# Sequence variants of a minibinder against a DUF3253 domain-containing protein

The target was a bacterial DUF3253 domain-containing protein.

Target sequence: MDELLIETAMKAIRDYLRTRPDAADTVEGIHEWWITWPGEAEPLTITRAALERLEAGGELERRRIGKRELWRARREG

Starting binder sequence: SDDEELDEMLNDFEKEFKDNDEMQEIVKLMREVKENPSPESIAKLKEIIKRALFPGKMPGLALEMVQYLTKIYIKKFQ

A model of the two together, with the target as the first chain:
């Protein structure tokens, strides 16, 4: 998996949340709408990896809603 | 079925977003359109969803809702 692409996606997600701190969406929604891909969109797995790293770093959390998983900025713990 | 999936989605969103007035109104309107659909009400609700949820809140979830409204239109009005 391309480390540079994952880091670029992580930066895009952080930038999106900086001006929209209450935003939340599925992996697919984040992939399509939070990240501006310079050419063709990278595979969804790049975005999933970016989200998982941000979660591991304590910046994001995921919440299951029925069959869907929603990602958002982690609220104070 | 699509009908059951929509009901499940609406119930899930109603519970998760109970403190979000815009989501509650959208869920209510989607239930009304589901029961009594018209081309005008479907188009109008799609616009409400886009305006309420796309300014950087939940574009992916909004797209799912819009897709269900499109499915209702196709099933009823083909």
């Amino acid at each position: 998996m391309d480390e540079l692409l994952i880091e670029t996606a992580m930066k895009a997600i952080r930038d999106y949340l900086r001006t929209r701190p209450d935003a939340a969406d599925t992996v697919e929604g984040i992939h399509e709408w939070w990240i501006t891909w310079p050419g063709e969109a990278e595979p969804l797995t790049i975005t999933r990896a970016a989200l998982e790293r941000l979660e591991a770093g304590g910046e994001l959390e995921r919440r299951r809603i029925g069959k869907r998983e929603l990602w958002r900025a982690r609220r104070e713990g | 079925s699509d009908d059951e999936e929509l009901d499940e989605m609406l119930n899930d969103f109603e519970k998760e977003f109970k403190d979000n007035d815009e989501m509650q109104e959208i869920v209510k309107l989607m239930r009304e359109v589901k029961e009594n659909p018209s081309p005008e009400s479907i188009a109008k609700l799609k616009e409400i969803i886009k305006r309420a949820l796309f300014p950087g809140k939940m574009p992916g979830l909004a797209l799912e809702m819009v897709q269900y409204l499109t499915k209702i239109y196709i099933k009823k009005f083909q």

All structures and binding changes were computed for each variant, not measured.

Trial 1. Met58Asn changed a loop methionine of the starting binder, the first baseline, which could not be placed on the target reliably enough to assign contacts. Once the edit was made, the predicted interaction stayed about the same, and the baseline was kept. The placement remained uncertain, and a shorter, polar side chain seemed to matter little here.

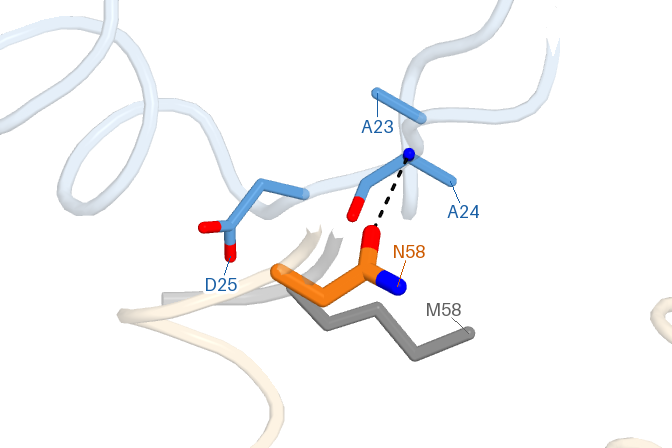
Met58Asn is shown with target Ala23, Ala24 and Asp25, with the old side chain gray, the new one orange and target residues blue. Each close-up shows one of several predicted models, with close polar atoms joined by dashes; the discussion ignores those that don't recur across predictions.

Trial 2. Glu64Arg reversed the charge of a helix 4 glutamate with no assignable partner. Swapping in arginine gave a weaker predicted binder, which was set aside. No dependable contacts emerged, although the result suggested that positive charge was unfavorable at this position.

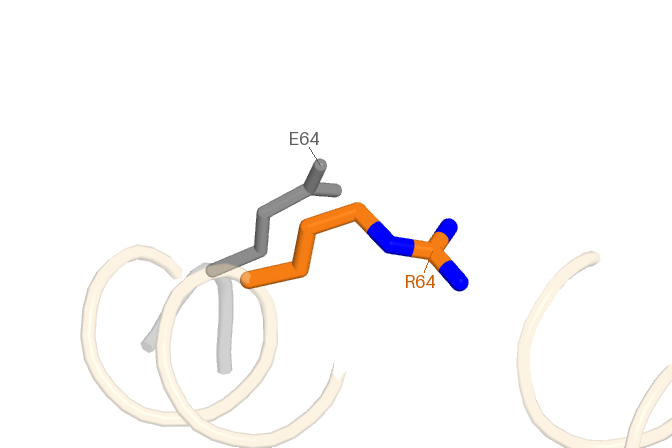
Glu64Arg is shown with the old binder overlaid on the new pose and no target residue near enough to draw.

Trial 3. Asp12Leu replaced a helix 1 aspartate, whose contacts were unknown, with a hydrophobic residue of similar shape. Of the two designs, the baseline was predicted to bind better. The variant had no settled position on the target, so a role for the lost carboxylate was only a possibility.

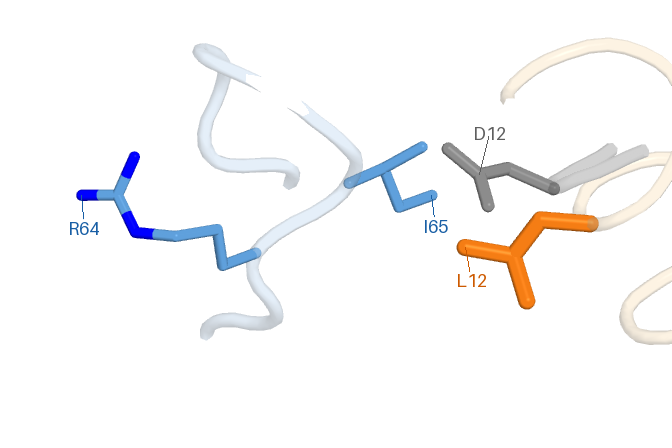
Asp12Leu is shown with target Arg64 and Ile65, with the old binder overlaid on the new pose.

Trial 4. Phe17Lys exchanged an aromatic ring in helix 1, also without a defined partner, for a flexible, charged chain. With this edit, the binder ended up with worse predicted binding, and phenylalanine was retained. Docking stayed uncertain, but the lost hydrophobic surface may have served the fold or the interface.

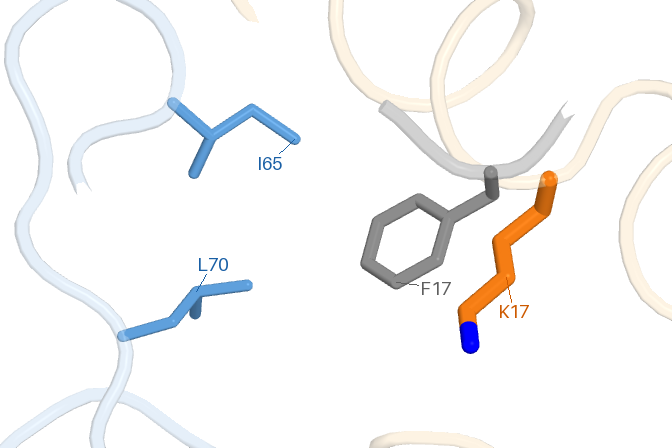
Phe17Lys is shown with target Ile65 and Leu70.

Trial 5. Glu16Gln neutralized a helix 1 glutamate whose contacts were unresolved. Given this edit, the binder was expected to bind worse, so the baseline stood. The glutamine could not be placed either. Because the two residues are nearly the same size, the loss of negative charge was the likeliest cause.

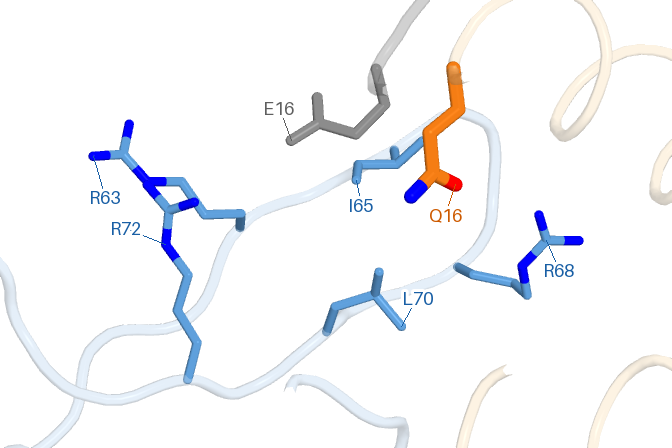
Glu16Gln is shown with target Arg63, Ile65, Arg68, Leu70 and Arg72.

Trial 6. Leu61Asn put a polar amide in place of a helix 4 leucine with no established contacts. Once it was made, the predicted interaction was undermined, and leucine stayed. Neither complex was reliable enough to show why, though asparagine offers less nonpolar surface and generally suits helices less well.

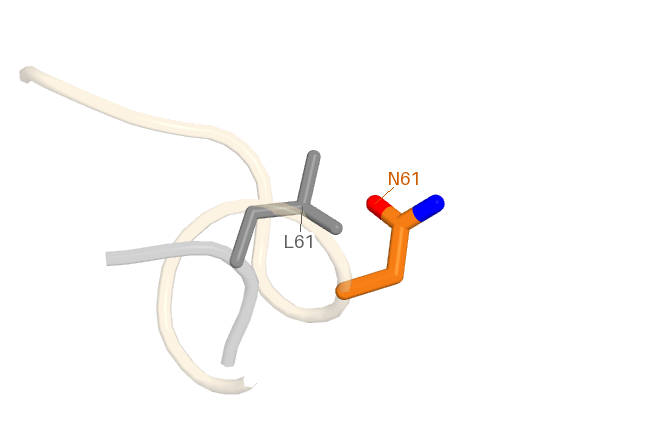
Leu61Asn is shown with the old binder superposed on the new pose and no target residue within drawing range.

Trial 7. Met9Ala + Pro55Arg shortened a helix 1 side chain and replaced a helix 3 proline, neither with a known target partner. Swapping in the pair probably weakened predicted binding, and it was not adopted. The binding mode remained undefined, and reduced bulk at one site could not be separated from added charge and backbone freedom at the other.

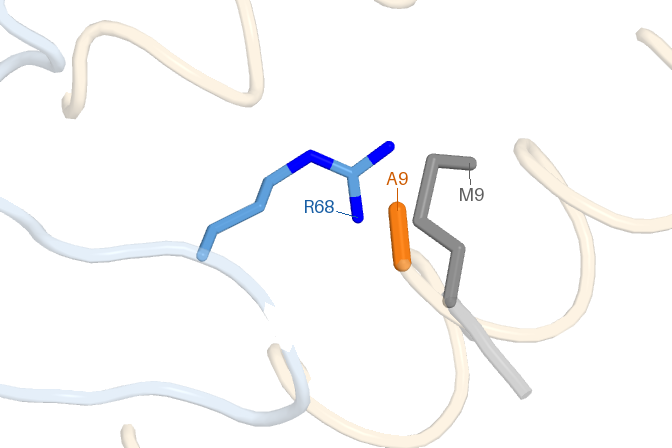
Met9Ala is shown with target Arg68.

Trial 8. Asp12Lys + Gly56Asp reversed a charge in helix 1 and added one in helix 3, at positions with undetermined contacts. Between baseline and variant, the better predicted binder was the baseline. No trustworthy arrangement appeared. Removing Asp12 had again accompanied a decline, although Gly56Asp could also have contributed.

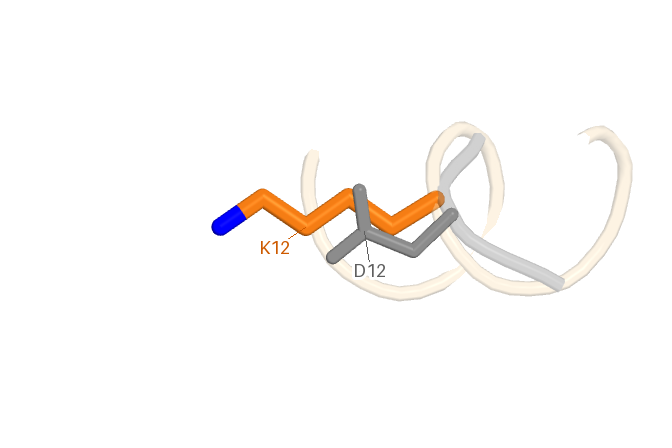
Asp12Lys is shown with the old binder overlaid on the new pose and no target residue close enough to include.

Trial 9. Phe17Tyr + Leu61Ala added a hydroxyl to one hydrophobic residue and trimmed another, both without assigned partners. As for this pair, predicted binding ended up worse, and the baseline was kept. Contacts again gave no explanation, but the result agreed with the earlier losses on making either position less hydrophobic.

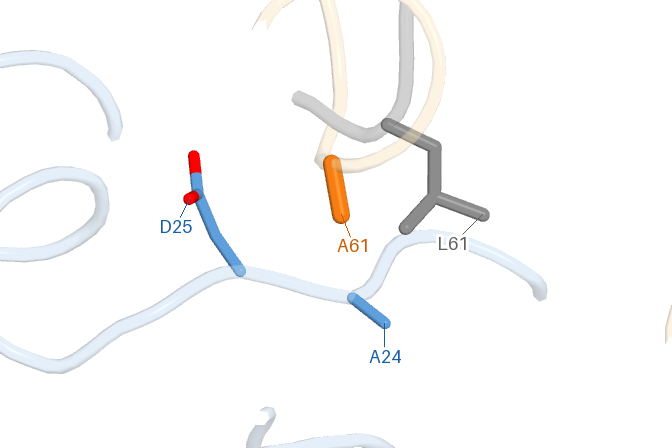
Leu61Ala is shown with target Ala24 and Asp25, with the old binder superposed on the new pose.

Trial 10. Met9His + Leu61Ala combined a polar ring in helix 1 with the same helix 4 truncation, at sites whose contacts were still unknown. Given both edits, the binder was expected to bind worse, and neither was kept. Its orientation stayed unclear, and reduced hydrophobicity at either site could have been responsible.

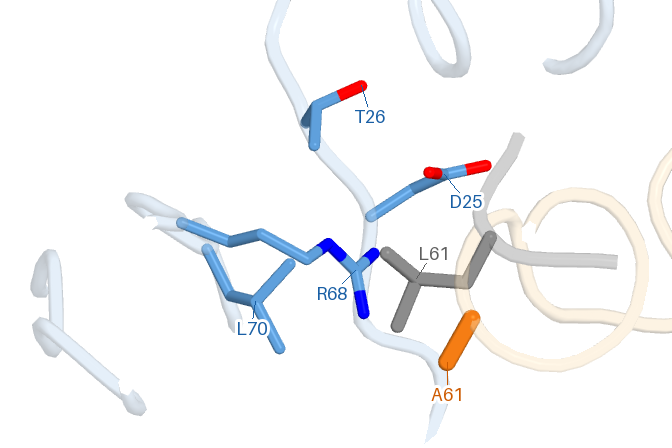
Leu61Ala is shown with target Asp25, Thr26, Arg68 and Leu70.

Trial 11. Leu61Phe + Glu64Arg altered two residues one turn apart in helix 4, neither with defined contacts. Once both edits were made, the modelled interaction weakened, leaving the baseline in place. The complex was again uncertain. Since Glu64Arg had been unfavorable alone, the decline could not be pinned on the phenylalanine.

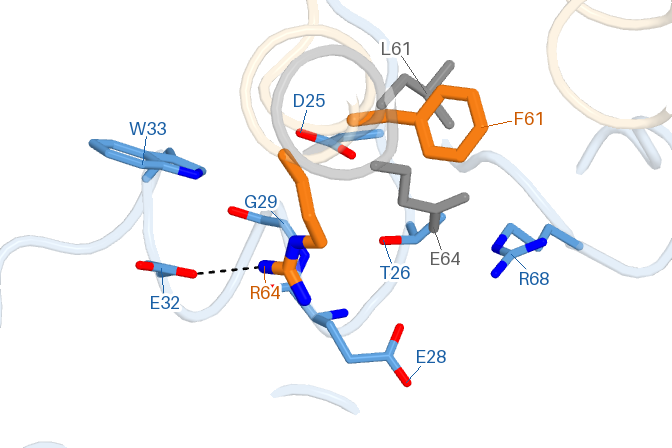
Leu61Phe + Glu64Arg is shown with target residues including Asp25, Thr26, Trp33 and Arg68.

Trial 12. Phe13Gln replaced a helix 1 aromatic residue, of unknown interface role, with a polar one. Swapping in glutamine produced a weaker predicted binder, which was dropped. No reliable contacts accounted for this, though the ring may have supported packing within the binder or against the target.

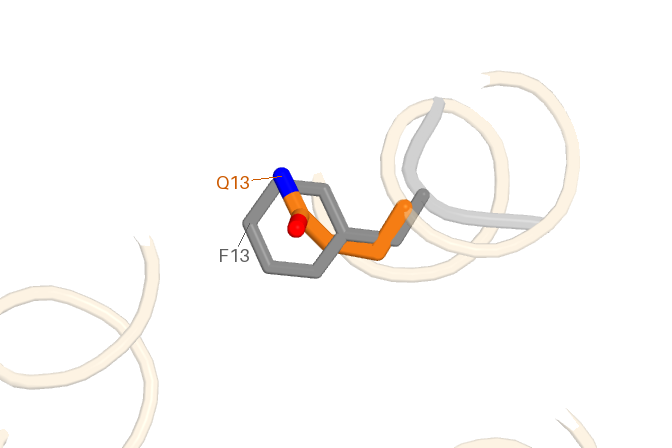
Phe13Gln is shown with the old binder overlaid on the new pose and no target residue near enough to draw.

Trial 13. Met9Phe replaced the flexible helix 1 methionine, which had no assigned partner, with an aromatic residue. Of the two designs, the variant was predicted to bind far better, and it became the baseline. The binder now took a defined position, with Phe9 resting against target Ile65. A rigid, nonpolar ring plausibly covered this branched strand residue better than methionine could, helping to fix the binder's orientation.

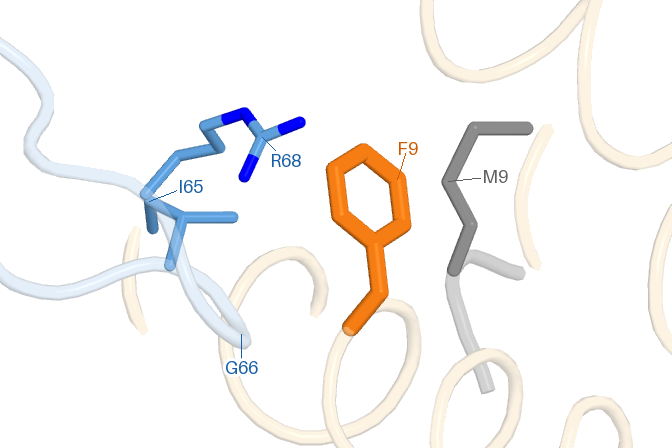
Met9Phe is shown with target Ile65, Gly66 and Arg68.

Trial 14. Lys57Gly removed a loop side chain that only grazed target Tyr16, Ala23 and Ala24. With this edit, predicted binding ended up far better, and the variant became the baseline. The Gly57 backbone formed a hydrogen bond to target Trp34, while binder Leu61 lost its packing against target Thr26. Glycine allows backbone angles that other residues disfavor, which may have let the loop turn toward the tryptophan. Shedding a charged chain that made little contact may also have helped.

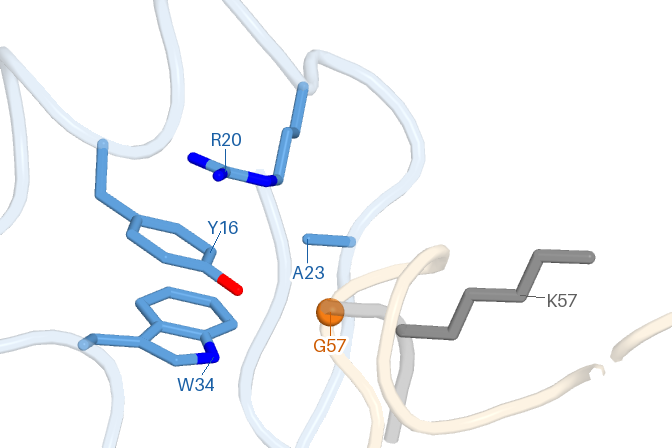
Lys57Gly is shown with target Tyr16, Arg20, Ala23 and Trp34.

Trial 15. Gly56Met + Glu64Val changed a helix 3 glycine that brushed target Ala23 and a helix 4 glutamate that lay against target Arg68 and formed a salt bridge with it. Given these edits, the binder was expected to bind better, and both were carried forward. Met56 still made only marginal contact with target Ala23, and Val64 kept the packing against target Arg68 without the salt bridge. Binder Met58 and Leu63 gained packing against target Ala24 and Trp33, respectively, while binder Glu16 and Phe54 lost theirs against target Leu70 and Trp33. The interface seemed to have settled into a better fit, with valine perhaps suiting the nonpolar stem of the arginine, but neither edit could be credited alone.

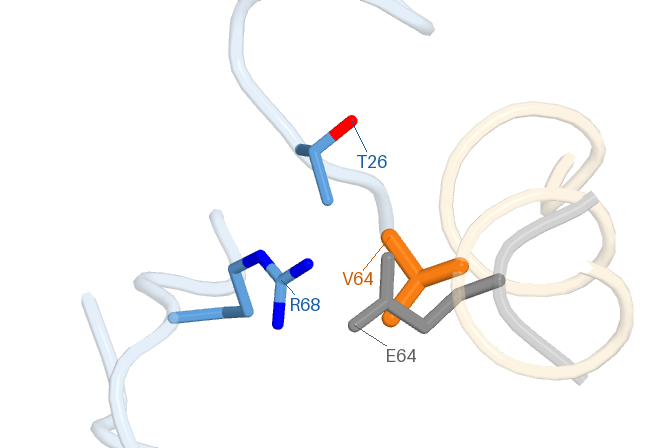
Glu64Val is shown with target Thr26 and Arg68.

Trial 16. Phe9Trp + Val64Lys enlarged the ring lying against target Ile65 and put a positive charge at the position touching target Arg68. Once the pair was introduced, the predicted interaction was severely undermined, and the baseline was retained. Trp9 still met target Ile65 and binder Phe54 regained target Trp33, but Lys64 sat close to the like charge of target Arg68. Repulsion was a likely cause, consistent with Glu64Arg, although a cost from the bulkier tryptophan could not be excluded.

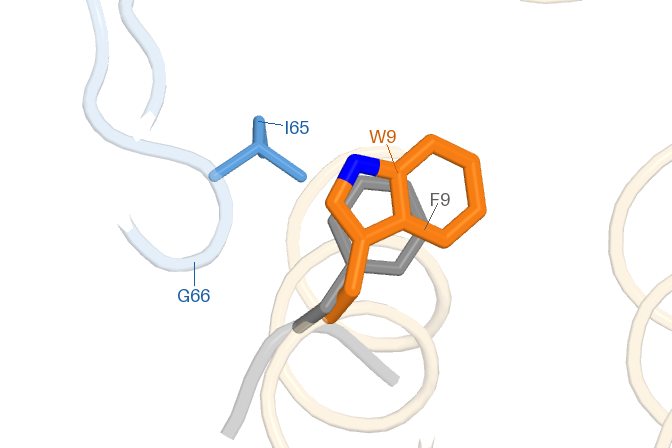
Phe9Trp is shown with target Ile65 and Gly66.

Trial 17. Gly60Thr added a branched side chain near the start of helix 4, where the glycine backbone formed a hydrogen bond to target Asp25. Swapping in threonine gave a weaker predicted binder, so glycine stayed. Thr60 also bonded to target Asp25, and binder Met58 and Leu61 gained packing against target Ala23 and Ile65, respectively. However, the backbone bond from Leu61 to target Asp25 disappeared, as did the packing of binder Phe17 against target Leu70 and binder Leu63 against target Trp33. The added bulk probably shifted a helix end that had presented consecutive backbone groups to the aspartate.

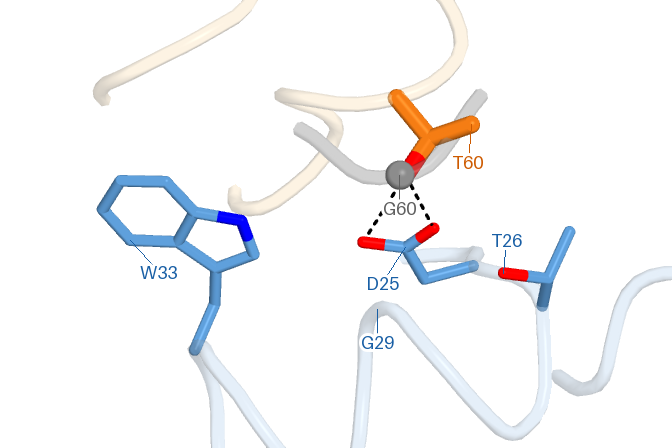
Gly60Thr is shown with target Asp25, Thr26, Gly29 and Trp33.

Trial 18. Phe9Leu + Met58Phe removed the ring contacting target Ile65 and added one at the loop position contacting target Ala24. Of the two designs, the baseline was the better predicted binder and was kept. Leu9 still reached target Ile65, and Phe58 lay against target Ala23 and Ala24. Binder Phe13, Phe54 and Pro59 also gained packing against target Ile65, Trp33 and Trp34, respectively. These added contacts did not explain the decline, which could have reflected a poorer fit at either edited site.

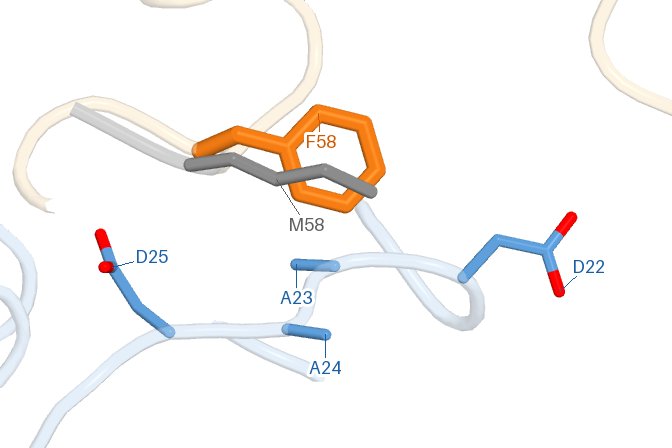
Met58Phe is shown with target Asp22, Ala23, Ala24 and Asp25.

Trial 19. Asp21Pro replaced a helix 2 aspartate that had no persistent contact with the target. As for this edit, predicted binding ended up about as before, and the baseline was unchanged. Pro21 likewise made no lasting contact. Proline often disrupts helices, but it was apparently tolerated at this site outside the interface.

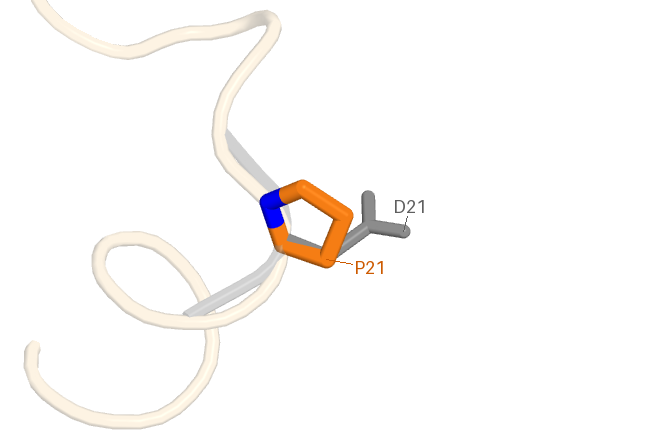
Asp21Pro is shown with no target residue close enough to draw.

The best design was the variant from trial 15, which carried Met9Phe + Gly56Met + Lys57Gly + Glu64Val. It was predicted to bind far better than the starting binder, through a confidently modelled interface.

Final binder sequence: SDDEELDEFLNDFEKEFKDNDEMQEIVKLMREVKENPSPESIAKLKEIIKRALFPMGMPGLALVMVQYLTKIYIKKFQ

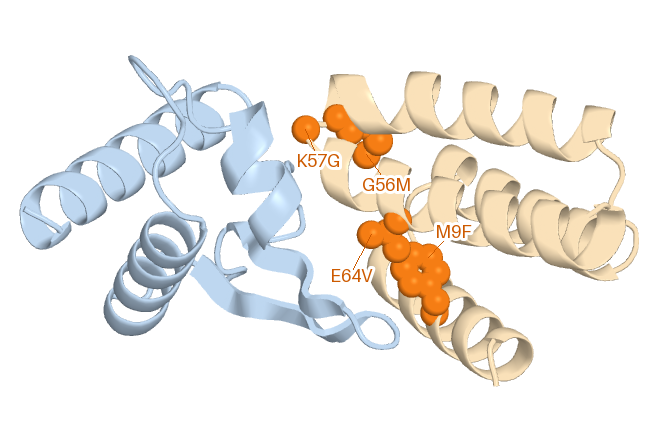
The whole final complex is shown with the target pale blue, the binder pale orange and the side chains that differ from the start as orange spheres.

Overall, the predictions favored a binder that covered the target's hydrophobic strand residues and offered acidic side chains to the basic residues nearby. In helix 1, this meant phenylalanine at position 9 against target Ile65 and at position 17 against target Leu70. Binder Glu16 formed salt bridges with target Arg63 and Arg72, and binder Asp12 made a hydrogen bond to the backbone of target Gly66. Binder Glu5 and Glu8 met target Lys67, though neither was varied.

Along the loop and helix 4, the predictions favored glycine where the backbone made the contact, at position 57 for target Trp34 and position 60 for target Asp25. Nonpolar side chains surrounded these bonds. Binder Met58 lay against target Ala24, binder Pro59 and Leu63 against target Trp33, and binder Leu61 against target Leu70, with its backbone also bonded to target Asp25. Binder Val64 met target Arg68, although its benefit was seen only together with Met56.

The predictions argued against positive charge at binder position 64, a branched side chain at 60, loss of the acids at 12 and 16, and polar replacements at 13, 17 and 61. They also favored keeping phenylalanine at 9, with the caveat that leucine and tryptophan were tried there only alongside other edits.